# Side-chain replacements in a minibinder against a mycothiol maleylpyruvate isomerase-like protein

The starting design was a 66-residue minibinder, modelled with three β-strands lying against a mycothiol maleylpyruvate isomerase-like protein from Micromonosporaceae. Every structure and every effect on binding described here came from computation, not from measurement.

Target sequence, possibly one domain of the protein: MPAEDFRAAVQRLLAQVGHWETGRWSALATGTPGTRGDLVHALVQRLADLAADAESRPRRPVPREPDTTLPDQLRVMTGDLLAADAPTAALDRATADILDTRRHL

Starting binder sequence: MLEKVLKKLKEKFVWVFYGKRENKYGPYTQIIVHDEDNNRYVLYMDEDDNLEFEDIEAEKEILKVL

Backbone model:
């Protein structure tokens, strides 16, 4: 079930990063350029784009807030994607993006 | 009341982010909104559904929406 797999991936990511303080976010990502915060912000942007597409709305840049806000942004964007009744392909892509991001944290 | 406030904010603002925080007085929710021009406004909601605004511009703009 794509939505169940997506929810599970979201919960695992949030469990991993939901308590991180600024210093953990500022550390470099593993095996890819940029900080962990940069990587998760890019994930938030991809989730926002998928949600916008599912809602037939324009894609817009997600504002960069302090990195400790990233779990909140993740909760909002993943919730929007589920609420939009996104197609299976979008949920599968979102799930893959979450898992790929986690490999580099 | 949080859901009602969030619904109204989502009708006006392009981005509505929120999360639980805690201070010495207890838990509260921080809500951050951005409009089409990327103007940023912040408000807070405590356990008793009282609203507090980060500054006077946030109060002015958000109260237009309720």
């Amino acid at each position: 079930m794509p939505a169940e797999d997506f929810r599970a991936a979201v919960q695992r990511l949030l469990a991993q990063v939901g308590h991180w303080e600024t210093g953990r976010w500022s550390a470099l990502a593993t095996g890819t350029p940029g900080t962990r915060g940069d990587l998760v912000h890019a994930l938030v942007q991809r989730l926002a784009d998928l949600a916008a597409d599912a809602e037939s709305r324009p894609r817009r840049p997600v504002p960069r807030e302090p990195d400790t806000t990233l779990p909140d942004q993740l909760r909002v964007m993943t919730g929007d994607l589920l609420a939009a009744d996104a197609p299976t392909a979008a949920l599968d892509r979102a799930t893959a993006d979450i898992l790929d991001t986690r490999r580099h944290l | 009341m949080l859901e009602k406030v969030l619904k109204k904010l989502k009708e006006k603002f392009v981005w509505v982010f929120y999360g639980k925080r805690e201070n010495k007085y207890g838990p509260y929710t921080q809500i951050i909104v951005h409009d089409e021009d990327n103007n940023r406004y912040v408000l807070y909601m405590d356990e008793d559904d009282n609203l507090e605004f980060e500054d006077i511009e946030a109060e002015k703009e958000i109260l237009k929406v309720l």

On the binder's first strand, W15 nestled among target A48, M77 and the loop from R60 to P63, and hydrogen-bonded to the backbone of P61. Binder F17 lay against target P63, Q73 and V76, binder Y18 rested on V76, and binder R21 formed a salt bridge with target D72.

The next two strands gathered around target E65. Binder I32 leaned on it, R40 lay alongside it in a salt bridge, and H34 hydrogen-bonded to it while also touching target P63.

## F17Y and I32H

The design with F17Y and I32H ranked far lower than the start. Its placement on the target was uncertain, so no new contacts could be assigned. Both replacements put polar groups where hydrocarbon had met the target, at binder F17 beside target P63 and V76 and at binder I32 beside target E65. Either could have been responsible.

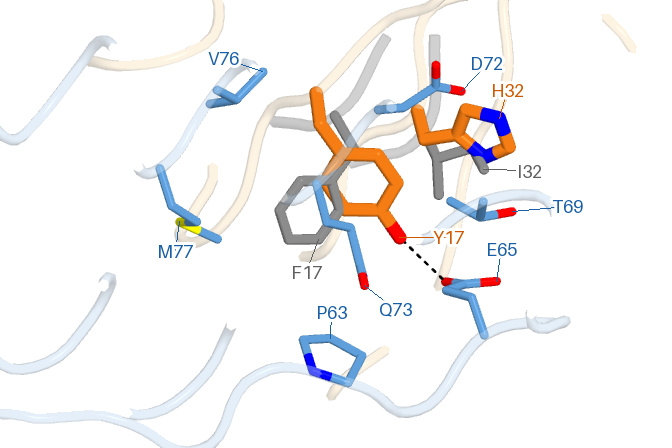
F17Y and I32H are shown near target P63, E65, Q73 and V76, with old side chains in gray, new ones in orange and target residues in blue. Dashes in these pictures mark polar contacts in a single prediction; some don't hold up in repeat predictions, and the text doesn't count them.

## E36D

E36D was predicted to be harmless, ranking about level with the start. In a binder loop, glutamate had only grazed target R60, whereas the shorter aspartate formed a salt bridge with it. The lack of gain may reflect how well water competes for exposed charges. The replacement was not kept.

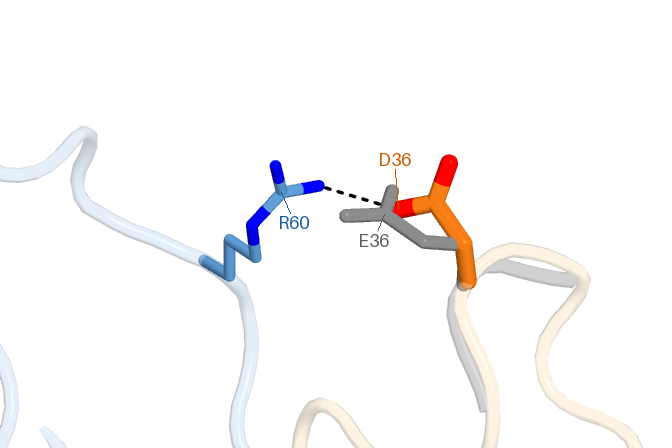
E36D is shown beside target R60.

## F17Y and E36K

Predicted affinity fell sharply with F17Y and E36K. Binder Y17 kept target Q73 and reached E65, but lost the nonpolar P63 and V76, suggesting that the hydroxyl suited that patch poorly. Binder K36 still only brushed target R60, now with a like charge, and may have shared the blame.

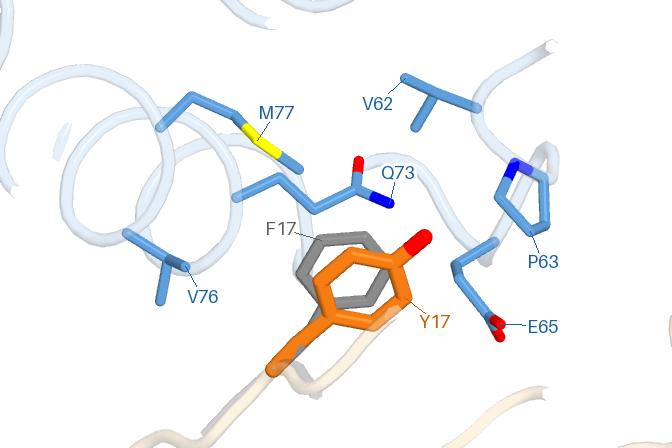
F17Y is shown among target P63, E65, Q73, V76 and M77.

## G19A and H34Y

Together, G19A and H34Y were predicted to impair binding severely. Binder Y34 retained the hydrogen bond to target E65 and lay against both E65 and P63, while A19, like the glycine, hardly met target D72. The first strand's contacts shifted, however. Binder F17 and Y18 left target V76 for M77 and D72 respectively, and R21 lost its salt bridge.

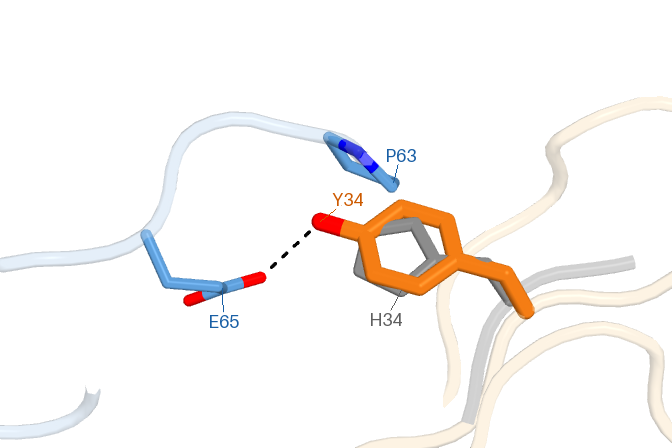
H34Y is shown with target P63 and E65.

## Y18F and R21F

Y18F with R21F was expected to reduce affinity greatly, and the binder had no reliable position on the target. Phenylalanine preserved the ring that had rested on target V76, but at binder position 21 it could not pair with target D72. The missing charge was a plausible cause, though it was not isolated.

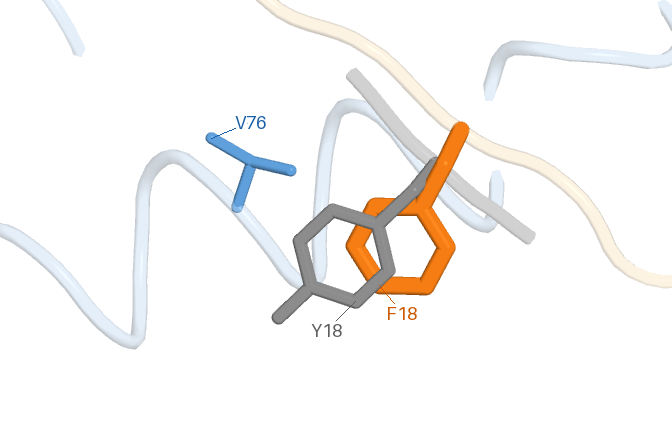
Y18F is shown next to target V76.

## V14G and I32V

The design carrying V14G and I32V ranked lower. Binder V14 had skimmed target R60, and glycine there made a backbone hydrogen bond to it. Binder V32, one carbon smaller than isoleucine, scarcely reached target E65. Lost contact or a more flexible first strand may have outweighed the new bond.

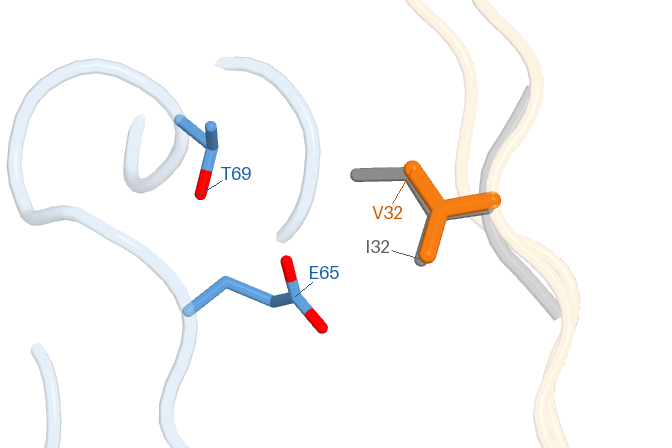
I32V is shown with target E65 and T69.

## V14T and G19M

V14T and G19M were predicted to be very harmful, leaving the arrangement of the complex in doubt. Threonine added a hydroxyl near target R60, and methionine put a long side chain where binder G19 had just touched target D72. Crowding was possible, but there were no dependable contacts to confirm it.

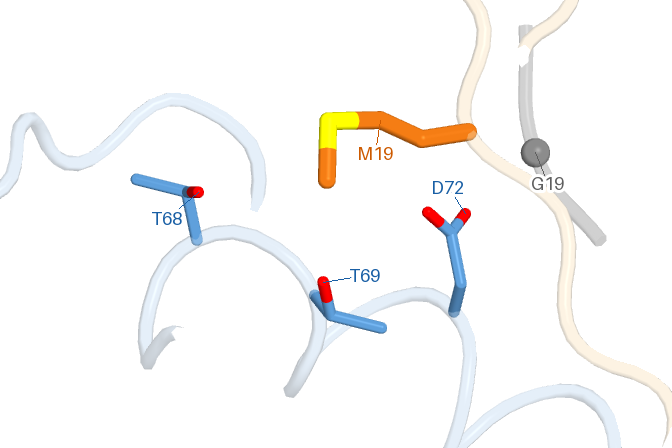
G19M is shown near target T68, T69 and D72.

## F17S and R21Q

With F17S and R21Q, predicted affinity dropped steeply and no convincing complex emerged. Serine was too small to cover target P63, Q73 and V76 as the ring had, and neutral glutamine could not make the salt bridge to target D72. The two likely losses could not be separated.

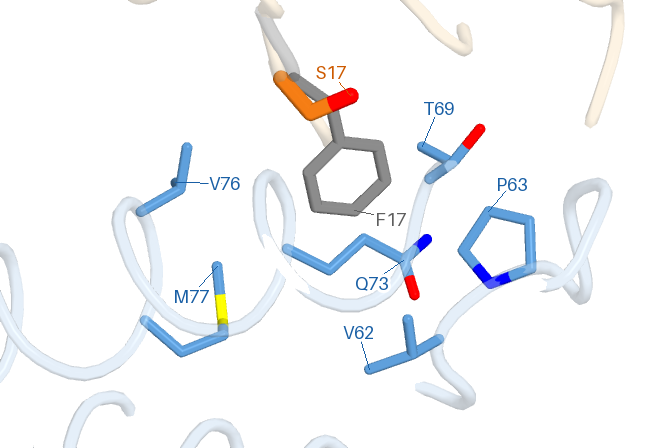
F17S is shown near target P63, Q73, V76 and M77, with the variant laid onto the earlier design's pose.

## K10E and I32K

The pairing of K10E and I32K ranked far lower. K10, in the binder's first helix, had been in slight contact with target D80, which glutamate might repel. Lysine at binder position 32 could in principle pair with target E65, but it replaced a branched residue well suited to a strand. The binder's placement was too uncertain to check either idea.

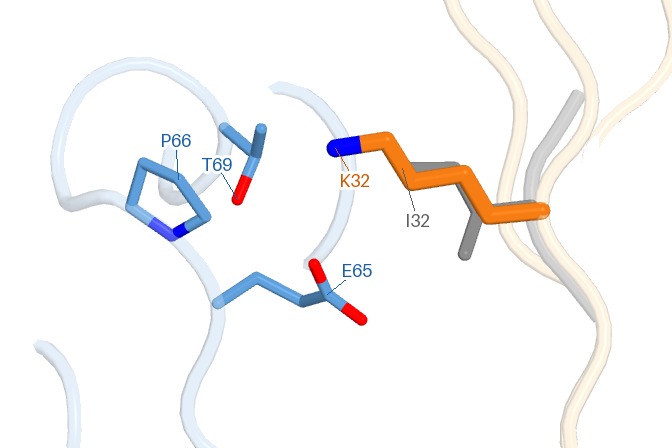
I32K is shown near target E65, P66 and T69.

## F17L and R40Q

F17L combined with R40Q was predicted to impair binding heavily, again without a trustworthy pose. Leucine kept binder position 17 nonpolar but offered less surface to target P63, Q73 and V76. Glutamine removed the charge with which binder R40 had held target E65.

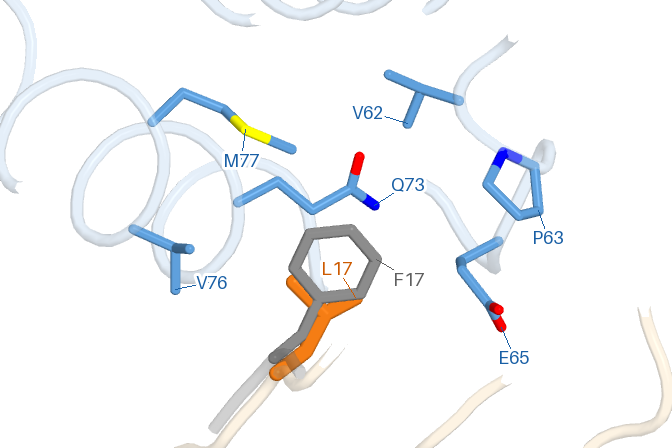
F17L is shown among target P63, E65, Q73, V76 and M77.

## Y18R and R21V

Predicted affinity fell with Y18R and R21V. Binder V21 made no lasting contact, and R18 took over target D72, lying against it with a salt bridge and a backbone hydrogen bond. Binder F17 gained target E65 and I32 gained target P66, but W15 lost target A48, and positions 17 and 18 both left target V76. Moving the salt bridge apparently did not make up for those nonpolar contacts.

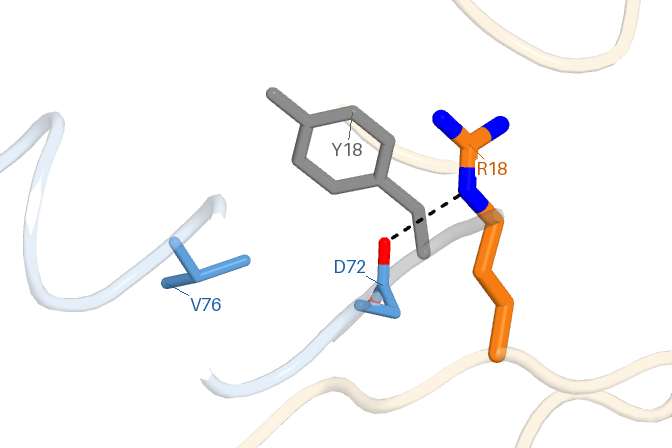
Y18R is shown with target D72 and V76.

## H34Y

On its own, H34Y was predicted to improve binding, and this became the best design so far. Tyrosine kept histidine's contact with target P63 and its hydrogen bond to E65, and the larger ring also lay against E65. Binder R40 no longer pressed against E65 but kept its salt bridge. The result pointed to G19A as the harmful member of the earlier G19A and H34Y pair.

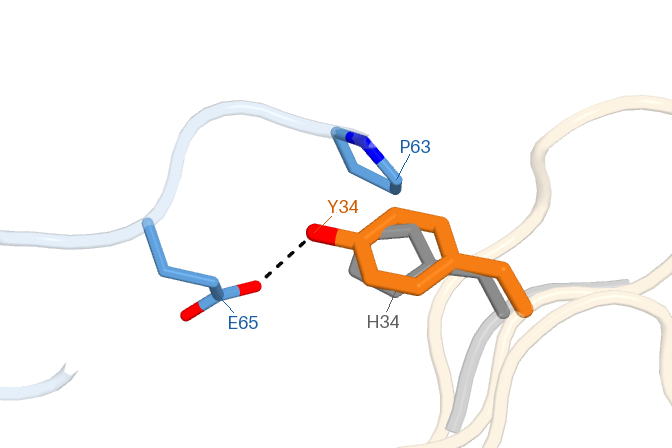
H34Y is shown beside target P63 and E65.

## Y18R and Y34F

Y18R and Y34F ranked lower than the best design so far, which carried H34Y. Binder F34 still covered target P63 and E65 but had no hydroxyl for the hydrogen bond, and I32 lost its contact with E65. Binder R18 gave up target V76 and only grazed D72. F17 gained target M77, evidently without offsetting these changes.

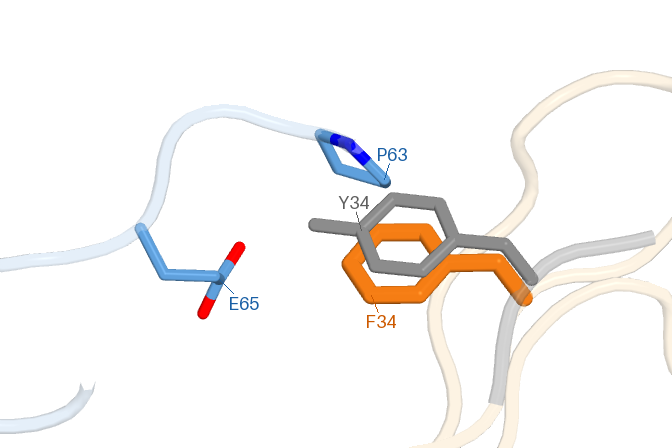
Y34F is shown with target P63 and E65.

## V16A and Y34L

V16A with Y34L was expected to reduce affinity drastically, and the binder could not be placed with confidence. Leucine lacked both the ring and the hydroxyl that binder Y34 had presented to target P63 and E65. Binder V16 had made little contact with target V76, but alanine, a poorer strand former, may have loosened the sheet.

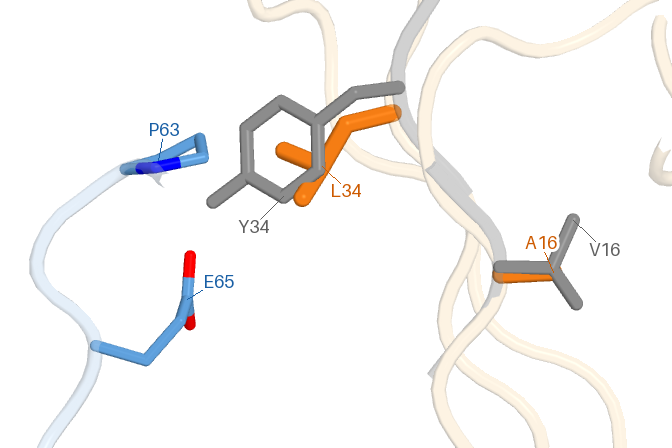
Y34L and V16A are shown with target P63 and E65.

## F17L and Y34F

Replacing two rings, through F17L and Y34F, was predicted to be harmful. Binder L17 kept only target Q73, losing P63 and V76. As before, F34 stayed against target P63 and E65 without the hydrogen bond, and binder I32 lost its hold on E65. The interface had thus shed both nonpolar and polar contacts.

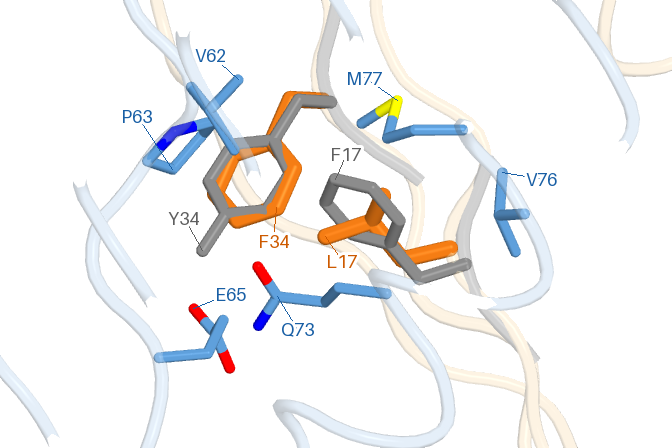
F17L and Y34F are shown among target P63, E65, Q73, V76 and M77.

## K20P and E22R

Predicted affinity rose with K20P and E22R, and both were carried forward in the best design so far. Neither original residue had touched the target consistently. Binder P20 now brushed target D72 and R75, R22 stayed clear, and F17 lost target V76. These contacts did not explain the gain, which might have come from a stiffer backbone or the change in charge.

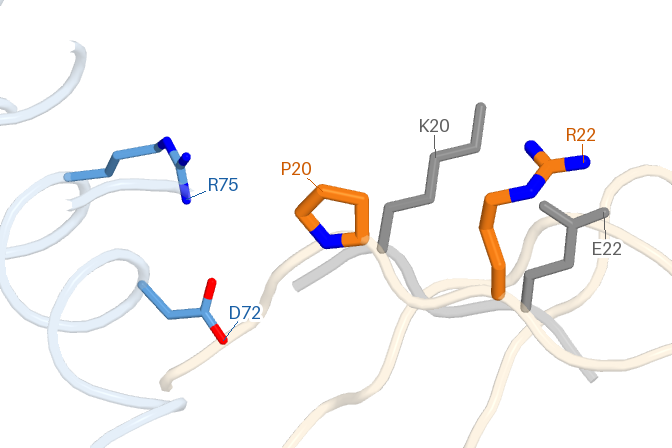
K20P and E22R are shown with target D72 and R75.

## Y18P and E52T

Y18P and E52T were expected to enhance affinity further, and both joined the best design so far. Binder P18 only skimmed target D72 and V76, but neighbouring F17 regained V76 and added M77. Proline may have shaped the strand so that this ring sat better. Position 52, on the binder's fourth strand, had no regular target contact before or after, though threonine could have helped by stabilizing the sheet.

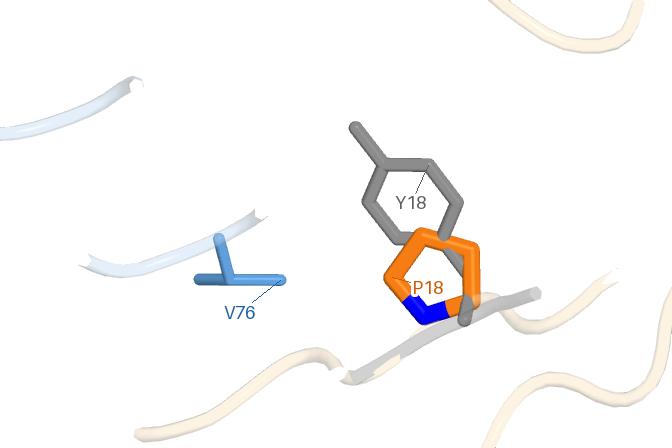
Y18P is shown next to target V76.

## G19A and Y34H

The design with G19A and Y34H ranked lower than the best design so far. Binder H34 retained target P63 and the hydrogen bond to E65, but R40 once more lay against E65 in place of the ring. Binder A19 made fuller contact with target D72 than glycine had. The result agreed with the earlier preferences for tyrosine and glycine, without apportioning the loss.

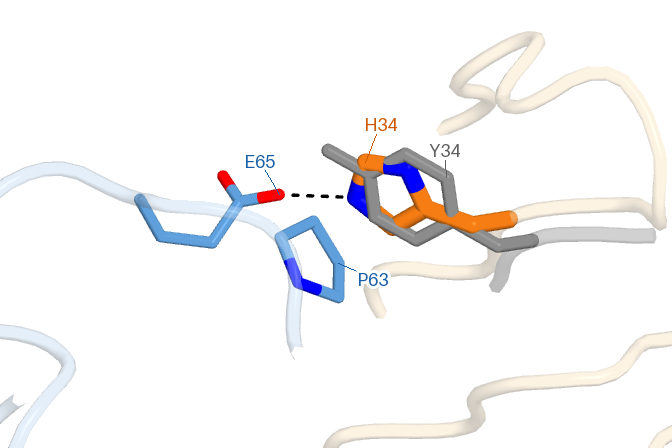
Y34H is shown with target P63 and E65.

## P18Y and P20Y

Exchanging both prolines, through P18Y and P20Y, was predicted to impair binding. Binder Y18 rested on target V76 again, Y20 lost proline's light contact with target D72 and R75, and F17 lost target M77. A new salt bridge from binder K10 to target D80 did not compensate. This fitted the idea that one or both prolines helped to position F17.

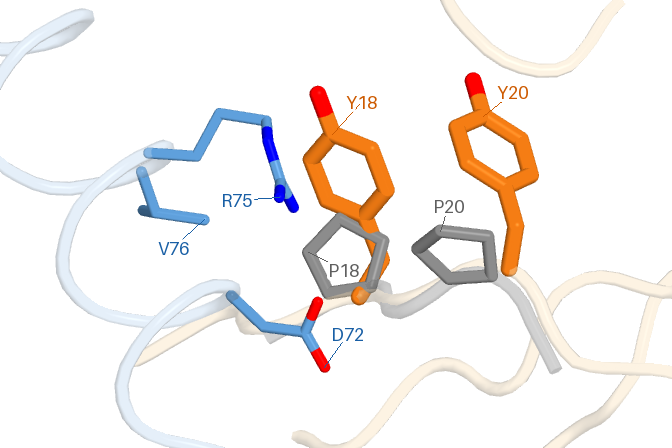
P18Y and P20Y are shown near target D72, R75 and V76.

## The final design

The best design overall carried Y18P, K20P, E22R, H34Y and E52T. It ranked far higher than the start, and its interface was predicted with confidence.

Final binder sequence: MLEKVLKKLKEKFVWVFPGPRRNKYGPYTQIIVYDEDNNRYVLYMDEDDNLTFEDIEAEKEILKVL

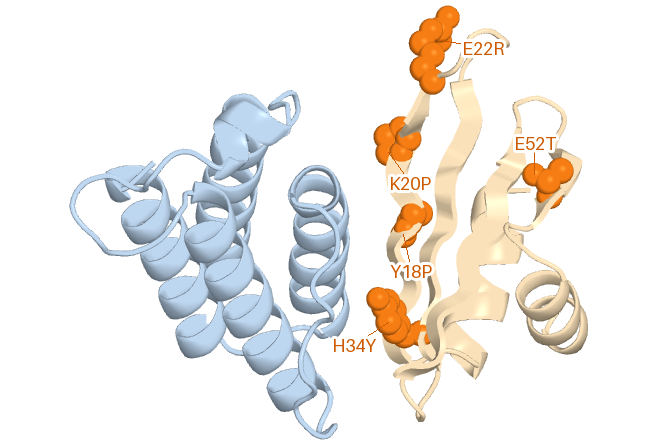
The whole final complex is shown with the target in pale blue, the binder in pale orange and the side chains that differ from the start as orange spheres.

## What the predictions favored against this target

The predictions favored two large aromatic side chains on the binder's first strand. W15, which was never varied, covered target A48, R60 to P63 and M77 and hydrogen-bonded to the P61 backbone, while binder V14 lay against R60. F17 covered target P63, Q73, V76 and M77. Every design with tyrosine, leucine or serine at position 17 ranked lower, although each carried a second replacement.

The target's acidic residues were best served by binder R21 opposite D72 and by a cluster around E65: I32 for nonpolar contact, R40 for a salt bridge, and Y34 for a ring with a hydrogen-bond donor. H34Y was the only gain traced to a single replacement. Between F17 and R21, the predictions favored a compact proline-glycine-proline stretch, although each proline arrived with another change.

The predictions argued against enlarging binder G19 and, less directly, against removing either arginine, changing I32 or dropping the hydroxyl of Y34. New salt bridges to target R60 or D80 came with no predicted gain, so the priority was to keep the rings seated and the partners of target E65 and D72 in place.